Q: The target is a RelE/ParE family toxin of a type II toxin-antitoxin system from Ligilactobacillus agilis: MKITAQADKDIRNIYEYIAYDLQSPKNASNQLERIEKCIMSLDHLPKRYRFYDREPWKTRGLRIVPIDNYCVFYFVDDDNLTVSIIRVMYSGRDIIAQLSQQNSSLR

The starting nanobody, numbered sequentially along its chain, is: QVQLVESGGGLVQAGGSLRLSCAASGITMSGLVLAWYRQDPGKQRALVARIYSLLYKEYDDSVKGRFTISRDNAKNTVHLQMNSLKPEDTAVYYCNAQDEDTGVDYWGQGTQVTVSS

Structure prediction before any mutation:
Amino acid sequence: MKITAQADKDIRNIYEYIAYDLQSPKNASNQLERIEKCIMSLDHLPKRYRFYDREPWKTRGLRIVPIDNYCVFYFVDDDNLTVSIIRVMYSGRDIIAQLSQQNSSLR
Amino acid sequence: QVQLVESGGGLVQAGGSLRLSCAASGITMSGLVLAWYRQDPGKQRALVARIYSLLYKEYDDSVKGRFTISRDNAKNTVHLQMNSLKPEDTAVYYCNAQDEDTGVDYWGQGTQVTVSS
Repeated sequence: MKITAQADKDIRNIYEYIAYDLQSPKNASNQLERIEKCIMSLDHLPKRYRFYDREPWKTRGLRIVPIDNYCVFYFVDDDNLTVSIIRVMYSGRDIIAQLSQQNSSLR
Repeated sequence: QVQLVESGGGLVQAGGSLRLSCAASGITMSGLVLAWYRQDPGKQRALVARIYSLLYKEYDDSVKGRFTISRDNAKNTVHLQMNSLKPEDTAVYYCNAQDEDTGVDYWGQGTQVTVSS
């Protein structure tokens, strides 16, 4: 399992927003626990979730799994038997814009 | 009554490894921010590592890549895996648990780590 630098930052930003901007540290902890359980579950049967339907990400093999009001975006690398978590985003964000920022670091 | 009890400290040669453990009683670690601090003689306690959740962790720059903080909420424990130890890592290490809702901190008694060259 690999977590990209941007996905790590996404996770940190989600915690900080809920805990500090919304002043709800317990809710932040609970939300992160559910997101992280979803992420860790991807070590088992990682191809069970659909491809993200938008190009060029669909052709590149980007997968999406919804969890609460968030989406986890990831690749499966069969050659290295690993899962790479690319982004974790609130589902109300402009996903296309956010993924386009990440696109230059994907290979 | 809340208690944090550290274990796993001791004497180790440079390049060696130690695993520190901290067990809580009287409080549930789930939902708390957990940390390890160190104290050098004559100095204030300094943050070594903090864990907010399974994947959200912070490290002092001097330990990145060598130390790993982890938590096991089911066992009510937090750990510090210390690899590639250096004489500079010699200190008393303290377990800390913080309830961010109340602002209350809990501290362990500390465990000595000594790294010989």

A: Every structure and every verdict on binding here is a computed prediction, not a measurement.

Q: What does p.Leu55Asn, in the nanobody's CDR2, do?

A: Predicted affinity falls sharply. Leu55 rests against the target's Ile11, Glu36 and Ile39, and its backbone hydrogen-bonds to Glu36. With Asn, the model finds no reliable placement for the nanobody. A polar amide probably suits the two greasy isoleucines poorly, so the starting sequence remains the working design.

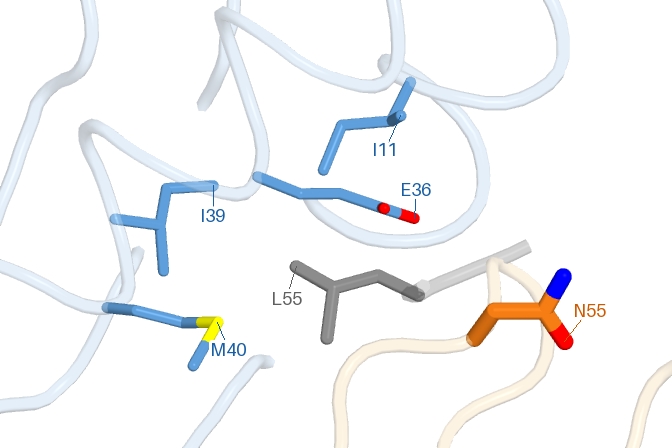
The p.Leu55Asn swap near target Ile11, Glu36, Ile39 and Met40, with the old side chain gray, the new one orange and target residues blue. Each close-up shows one of several predicted models, with close polar atoms joined by dashes; the description keeps to bonds found in a majority of the models.

Q: How about p.Gly31Thr in CDR1 with p.Ser53Lys in CDR2?

A: The pair ranks far worse and is dropped. Gly31 only grazes the target's Ser29, while Ser53 touches its Leu32 and hydrogen-bonds to its Glu36. The variant's position is uncertain. Lys could attract a glutamate but may be too long here, though neither swap can be blamed separately.

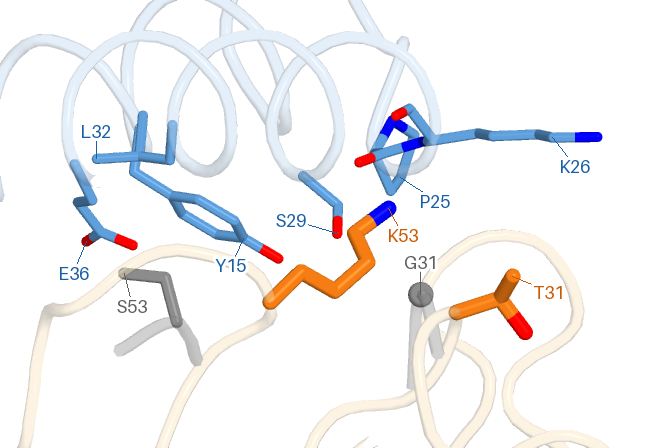
The p.Gly31Thr and p.Ser53Lys swaps, overlaid on the earlier pose near target Ser29, Leu32 and Glu36.

Q: And p.Leu54Pro, also in CDR2?

A: It is predicted to destabilize the complex greatly, leaving no dependable pose. Leu54 lies against the target's Glu36 and Met40 and makes a backbone hydrogen bond to Glu36. Proline lacks a backbone NH and restricts the loop's shape, either of which could cost that bond. Leu stays.

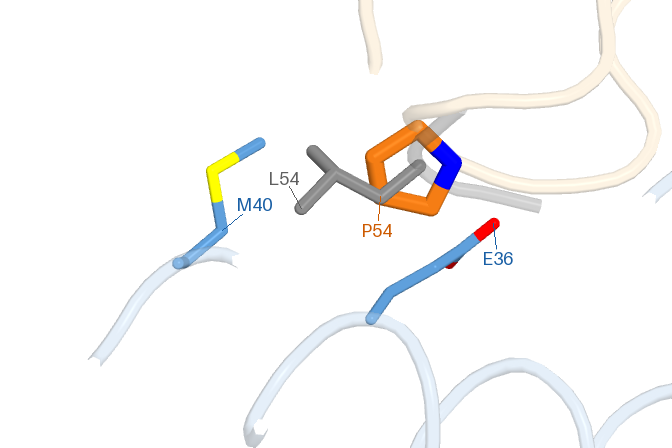
The p.Leu54Pro swap beside target Glu36 and Met40.

Q: What happens with p.Glu58Asp, further along CDR2?

A: Predicted affinity rises. Glu58 has no consistent contact, whereas Asp58 forms a salt bridge with the target's Arg12. The charge is the same, so the shorter side chain presumably positions it better. Asp58 joins the working design.

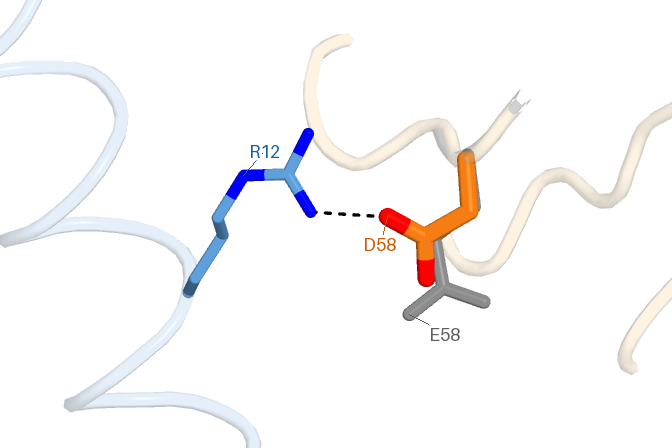
The p.Glu58Asp swap beside target Arg12.

Q: What of p.Tyr52Val, p.Leu54Phe, p.Leu55Gly and p.Tyr56Arg together in CDR2?

A: By the model, this variant is much less likely to bind, and it is discarded. Tyr52 leans on the target's Tyr15. Tyr56 lies along the target's Arg12, Tyr15 and Glu16, hydrogen-bonding to the last. Both rings go, as do both leucines, and no clear pose emerges. Lost nonpolar surface is a plausible cause, but the swaps cannot be disentangled.

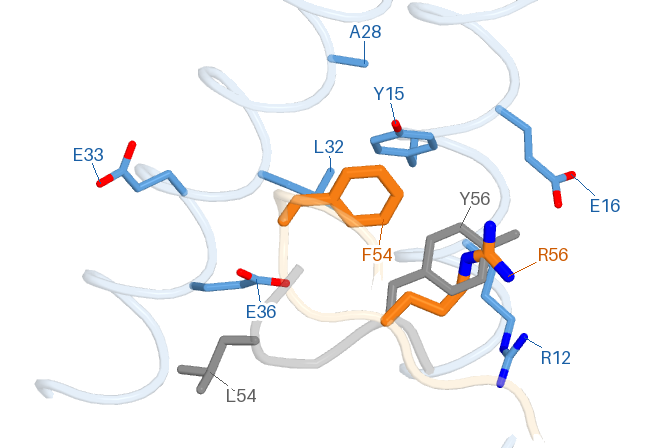
The p.Tyr56Arg and p.Leu54Phe swaps, overlaid on the earlier pose near target Arg12, Tyr15, Glu16, Leu32 and Glu36.

Q: In CDR3, how does p.Glu100Trp fare?

A: It is expected to hurt badly. Glu100 hydrogen-bonds to the target's Tyr15 and Tyr20 and nestles against Tyr20 and Pro25. A carboxylate is a good acceptor for tyrosine hydroxyls, a role the bulky indole cannot fill. That may be why the variant cannot be placed with confidence. Glu is kept.

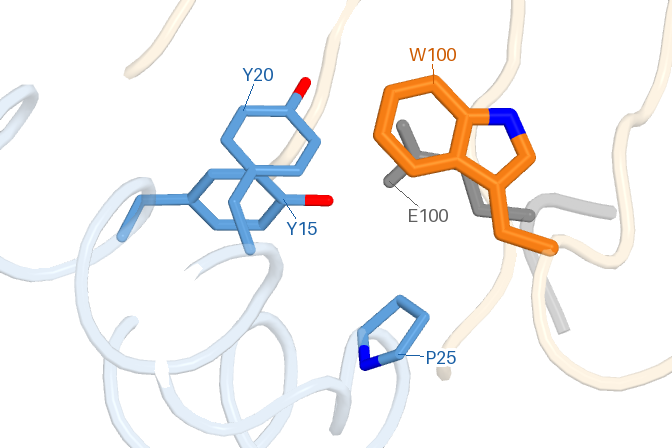
The p.Glu100Trp swap among target Tyr15, Tyr20 and Pro25.

Q: And p.Tyr52Pro with p.Leu55Tyr?

A: These rank far worse, with no trustworthy pose, and are left behind. Pro removes the ring that meets the target's Tyr15 and may distort CDR2. Tyr brings bulk and a hydroxyl to where Leu55 fits against the target's Ile11 and Ile39. Either could be responsible.

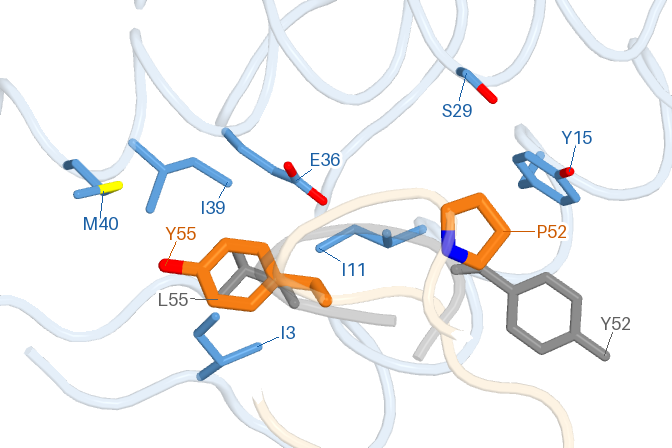
The p.Leu55Tyr and p.Tyr52Pro swaps near target Ile11, Tyr15, Glu36 and Ile39.

Q: What about p.Asp58Glu, plus p.Gln98Glu, p.Asp101Glu and p.Asp105Asn in CDR3?

A: Predicted affinity is essentially unchanged, so the working design stands. At binder position 58, the salt bridge to the target's Arg12 fades to a glancing touch. Glu101 keeps Asp101's contact with the target's Pro25 and also reaches its Lys26, hydrogen-bonding to that residue's backbone. Loss and gain may cancel. Binder positions 98 and 105 have no persistent contact before or after.

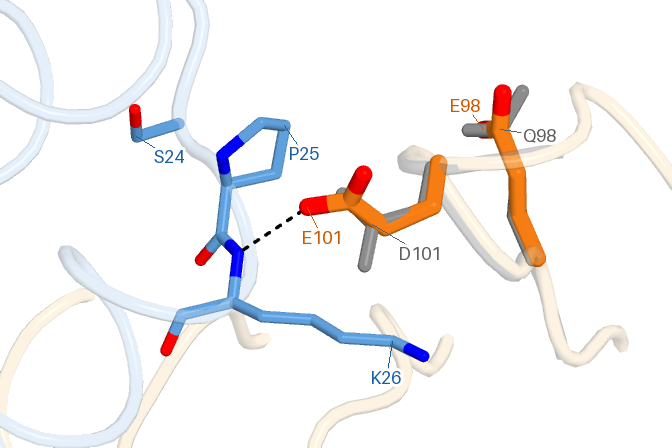
The p.Asp101Glu and p.Gln98Glu swaps, shown with target Ser24, Pro25 and Lys26.

Q: How do p.Leu54Glu, p.Leu55Met, p.Tyr56Phe and p.Asp101His do as a set?

A: They are predicted to destabilize the complex severely and are not kept. Glu54 would put a negative charge near the target's Glu36, and Phe56 lacks the hydroxyl suited to bonding with its Glu16. Met55 and His101 also alter contact sites. With the pose unresolved, these remain suspects only.

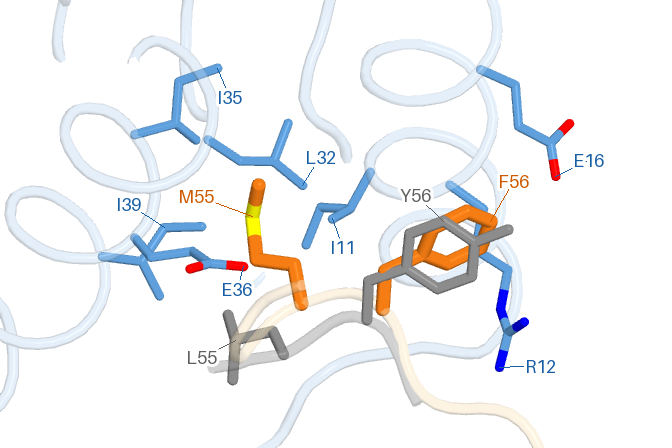
The p.Tyr56Phe and p.Leu55Met swaps, overlaid on the earlier pose near target Ile11, Arg12, Glu16, Glu36 and Ile39.

Q: What comes of p.Tyr52Gly with p.Glu100Asp?

A: Predicted affinity drops steeply, and the model settles on no arrangement. Gly leaves no side chain to meet the target's Tyr15, while Asp keeps the charge but may fall short of the hydroxyls of its Tyr15 and Tyr20. Their shares of the loss are unknown, and neither is carried forward.

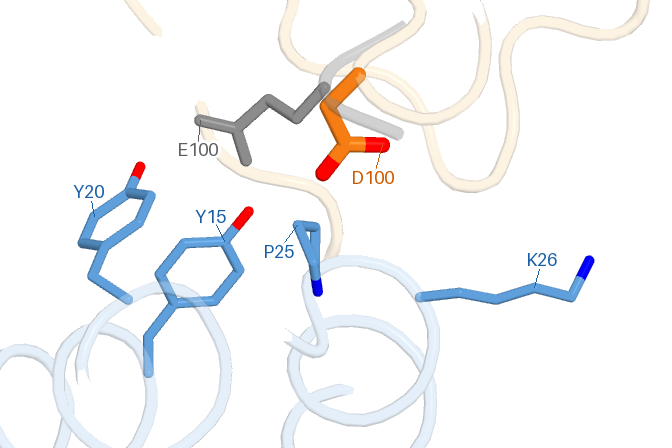
The p.Glu100Asp swap, overlaid on the earlier pose near target Tyr15, Tyr20 and Pro25.

Q: And p.Val33Arg, in CDR1?

A: It ranks far worse, so Val stays. Val33 merely brushes the target's Tyr15, and the variant has no reliable pose, so the contacts say little. A long, charged side chain might crowd the interface or disturb the nanobody's own loops.

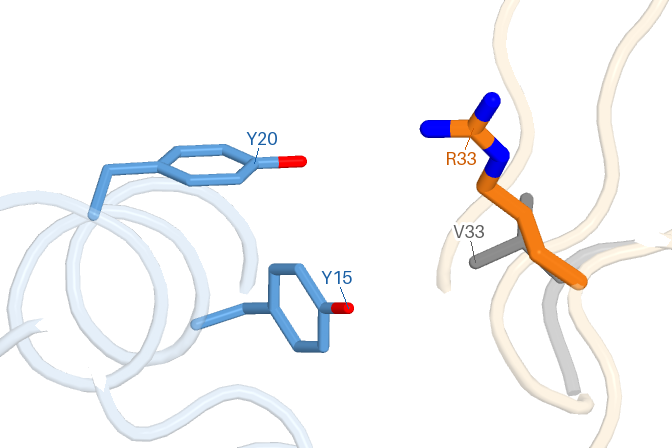
The p.Val33Arg swap near target Tyr15 and Tyr20.

Q: What does p.Asp101Leu do?

A: It is expected to help, and it enters the working design. Leu101 sits against the target's Pro25 just as Asp did, while the binder's Leu54 loses touch with the target's Met40. A nonpolar side chain may suit the proline ring, but the contacts show no obvious gain.

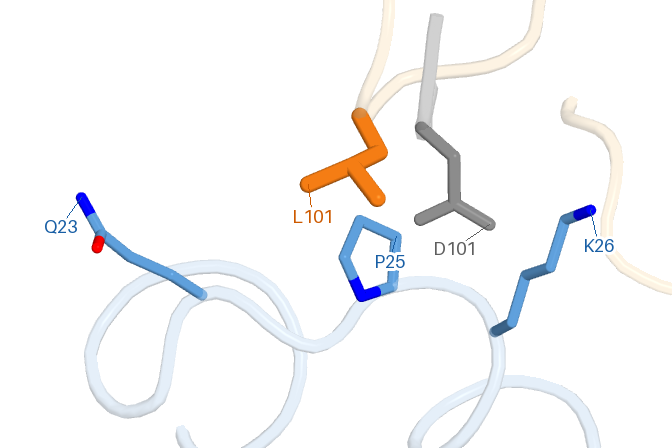
The p.Asp101Leu swap near target Gln23, Pro25 and Lys26.

Q: How about p.Leu54Tyr, p.Leu55His, p.Asp58Arg and p.Glu100Tyr?

A: The model makes binding much less likely, with no credible pose, and the set is rejected. Arg58 would face the target's Arg12 with a like charge, Tyr100 gives up the carboxylate that bonds to the target's tyrosines, and more polar rings replace both leucines near its Glu36. Any of these could contribute.

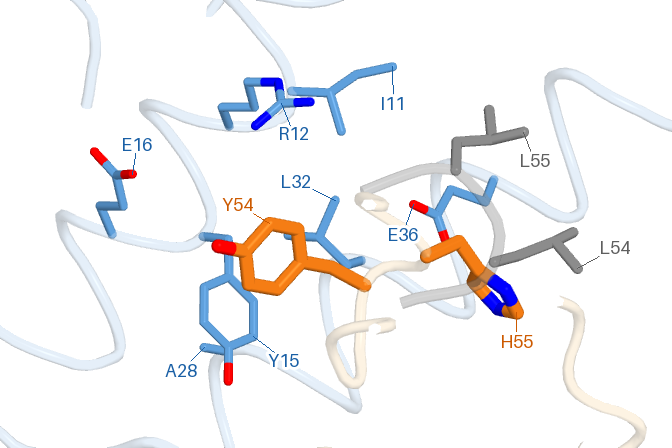
The p.Leu54Tyr and p.Leu55His swaps, overlaid on the earlier pose near target Ile11, Tyr15, Leu32 and Glu36.

Q: And p.Met29Phe and p.Gly31His in CDR1, with p.Gln98Leu and p.Leu101Asp?

A: Together they are predicted to stabilize the complex, and all four enter the working design. Gly31 by now makes a backbone hydrogen bond to the target's Ser29. His31 lies against the target's Lys26 and Ser29 and hydrogen-bonds to Ser29 and Asn30, as suits a polar ring on a polar patch. Binder positions 29 and 98 still lack steady contacts, and the restored Asp101 still meets the target's Pro25. The binder's Leu54 regains target Met40, and its Tyr56 picks up target Leu32. His31 is a tempting explanation, but no variant isolates it.

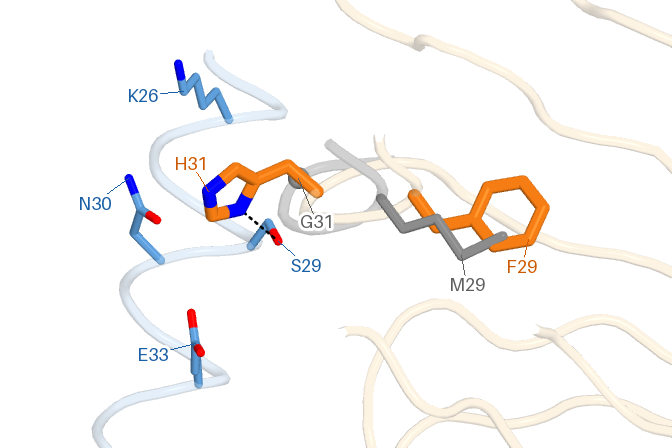
The p.Gly31His and p.Met29Phe swaps, shown with target Lys26, Ser29, Asn30 and Glu33.

Q: What does p.Asp101Phe bring?

A: Predicted affinity falls, and Asp is retained. Both residues touch the target's Pro25, so the contacts do not explain the difference. Since Leu helps in an earlier round, being nonpolar is evidently not enough. The ring's shape or the changed surroundings may matter.

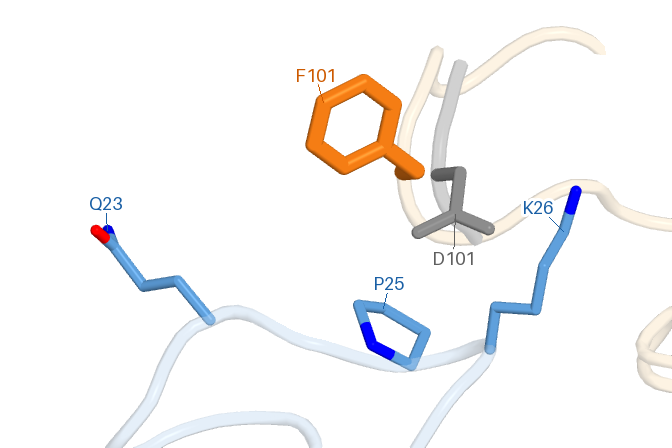
The p.Asp101Phe swap near target Gln23, Pro25 and Lys26.

Q: What about p.Tyr52Arg with p.Asp105Asn?

A: This pair ranks better and becomes part of the working design. Arg52 keeps the contact with the target's Tyr15 and adds a hydrogen bond to its Tyr20, plausibly because the long side chain can lie along one ring and donate to the other's hydroxyl. Binder position 105 has no lasting contact either way, and His31 loses its bond to the target's Asn30. Arg52 seems the likelier contributor, though it is not tested alone.

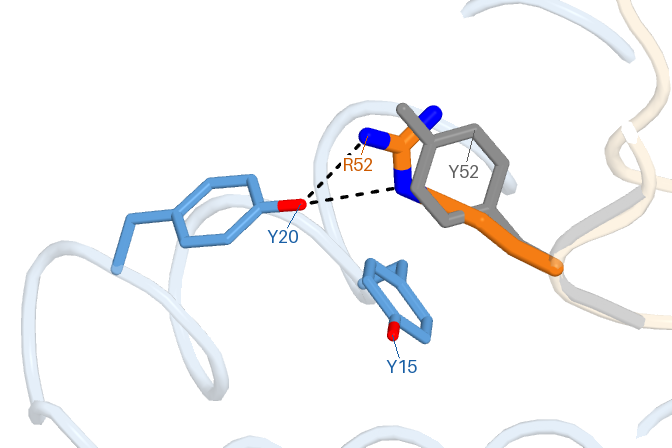
The p.Tyr52Arg swap beside target Tyr15 and Tyr20.

Q: And p.Tyr56Lys?

A: It is expected to hurt greatly and is not adopted. Tyr56 lies against the target's Arg12 and Tyr15 and hydrogen-bonds to its Glu16, whereas the Lys variant has no well-defined pose. Lys could pair with Glu16, but it lacks the flat ring and brings positive charge near Arg12, which may outweigh that attraction.

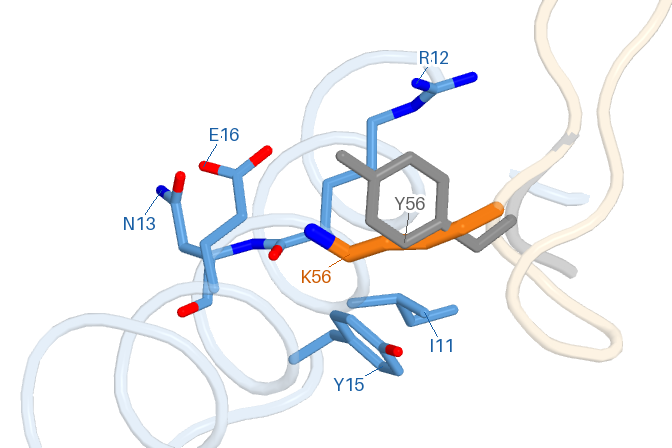
The p.Tyr56Lys swap, overlaid on the earlier pose near target Arg12, Tyr15 and Glu16.

Q: Which design comes out best overall?

A: The one carrying p.Met29Phe, p.Gly31His, p.Tyr52Arg, p.Glu58Asp, p.Gln98Leu and p.Asp105Asn. It ranks far better than the start, with a confidently predicted interface.

Its sequence is: QVQLVESGGGLVQAGGSLRLSCAASGITFSHLVLAWYRQDPGKQRALVARIRSLLYKDYDDSVKGRFTISRDNAKNTVHLQMNSLKPEDTAVYYCNALDEDTGVNYWGQGTQVTVSS

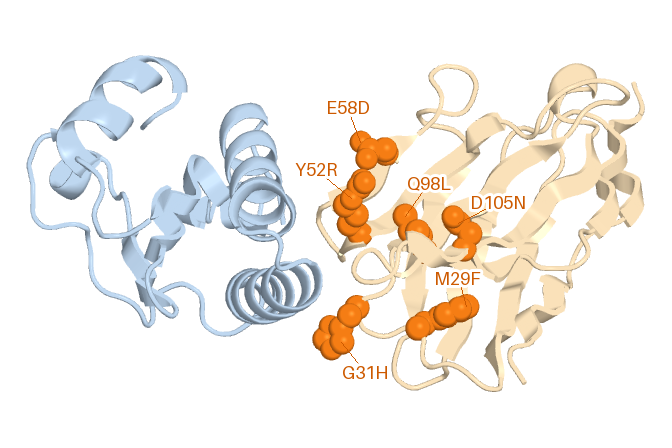
The whole final complex, with the target pale blue, the binder pale orange and side chains that differ from the start as orange spheres.

Q: What does this target want from a binder?

A: The predictions favor a CDR2 that fits closely against the target's helices. Ser53 and the backbones of Leu54 and Leu55 hydrogen-bond to target Glu36. Leu54 covers target Met40, and Leu55 supplies aliphatic bulk for target Ile3, Ile11 and Ile39. Tyr56 offers a ring to target Arg12 and Tyr15 and a hydrogen bond to Glu16. Target Arg12 also engages the binder's Lys57 backbone and a short acid, Asp58.

Around target Tyr15 and Tyr20, the model favors hydrogen-bonding side chains with reach, Glu100 and probably Arg52. His31 appears to suit target Lys26 and Ser29, though its evidence comes from a combined swap. Binder position 101, beside target Pro25, is more tolerant, with Asp and Leu each appearing in an improved design.

In the binder, the predictions argue against Pro at 54, Asn at 55, Lys at 56, Arg at 33, Trp at 100 and, less strongly, Phe at 101. Every variant that alters positions 53 to 56 ranks far worse, so that stretch looks best preserved, while the predicted gains come from changes around it.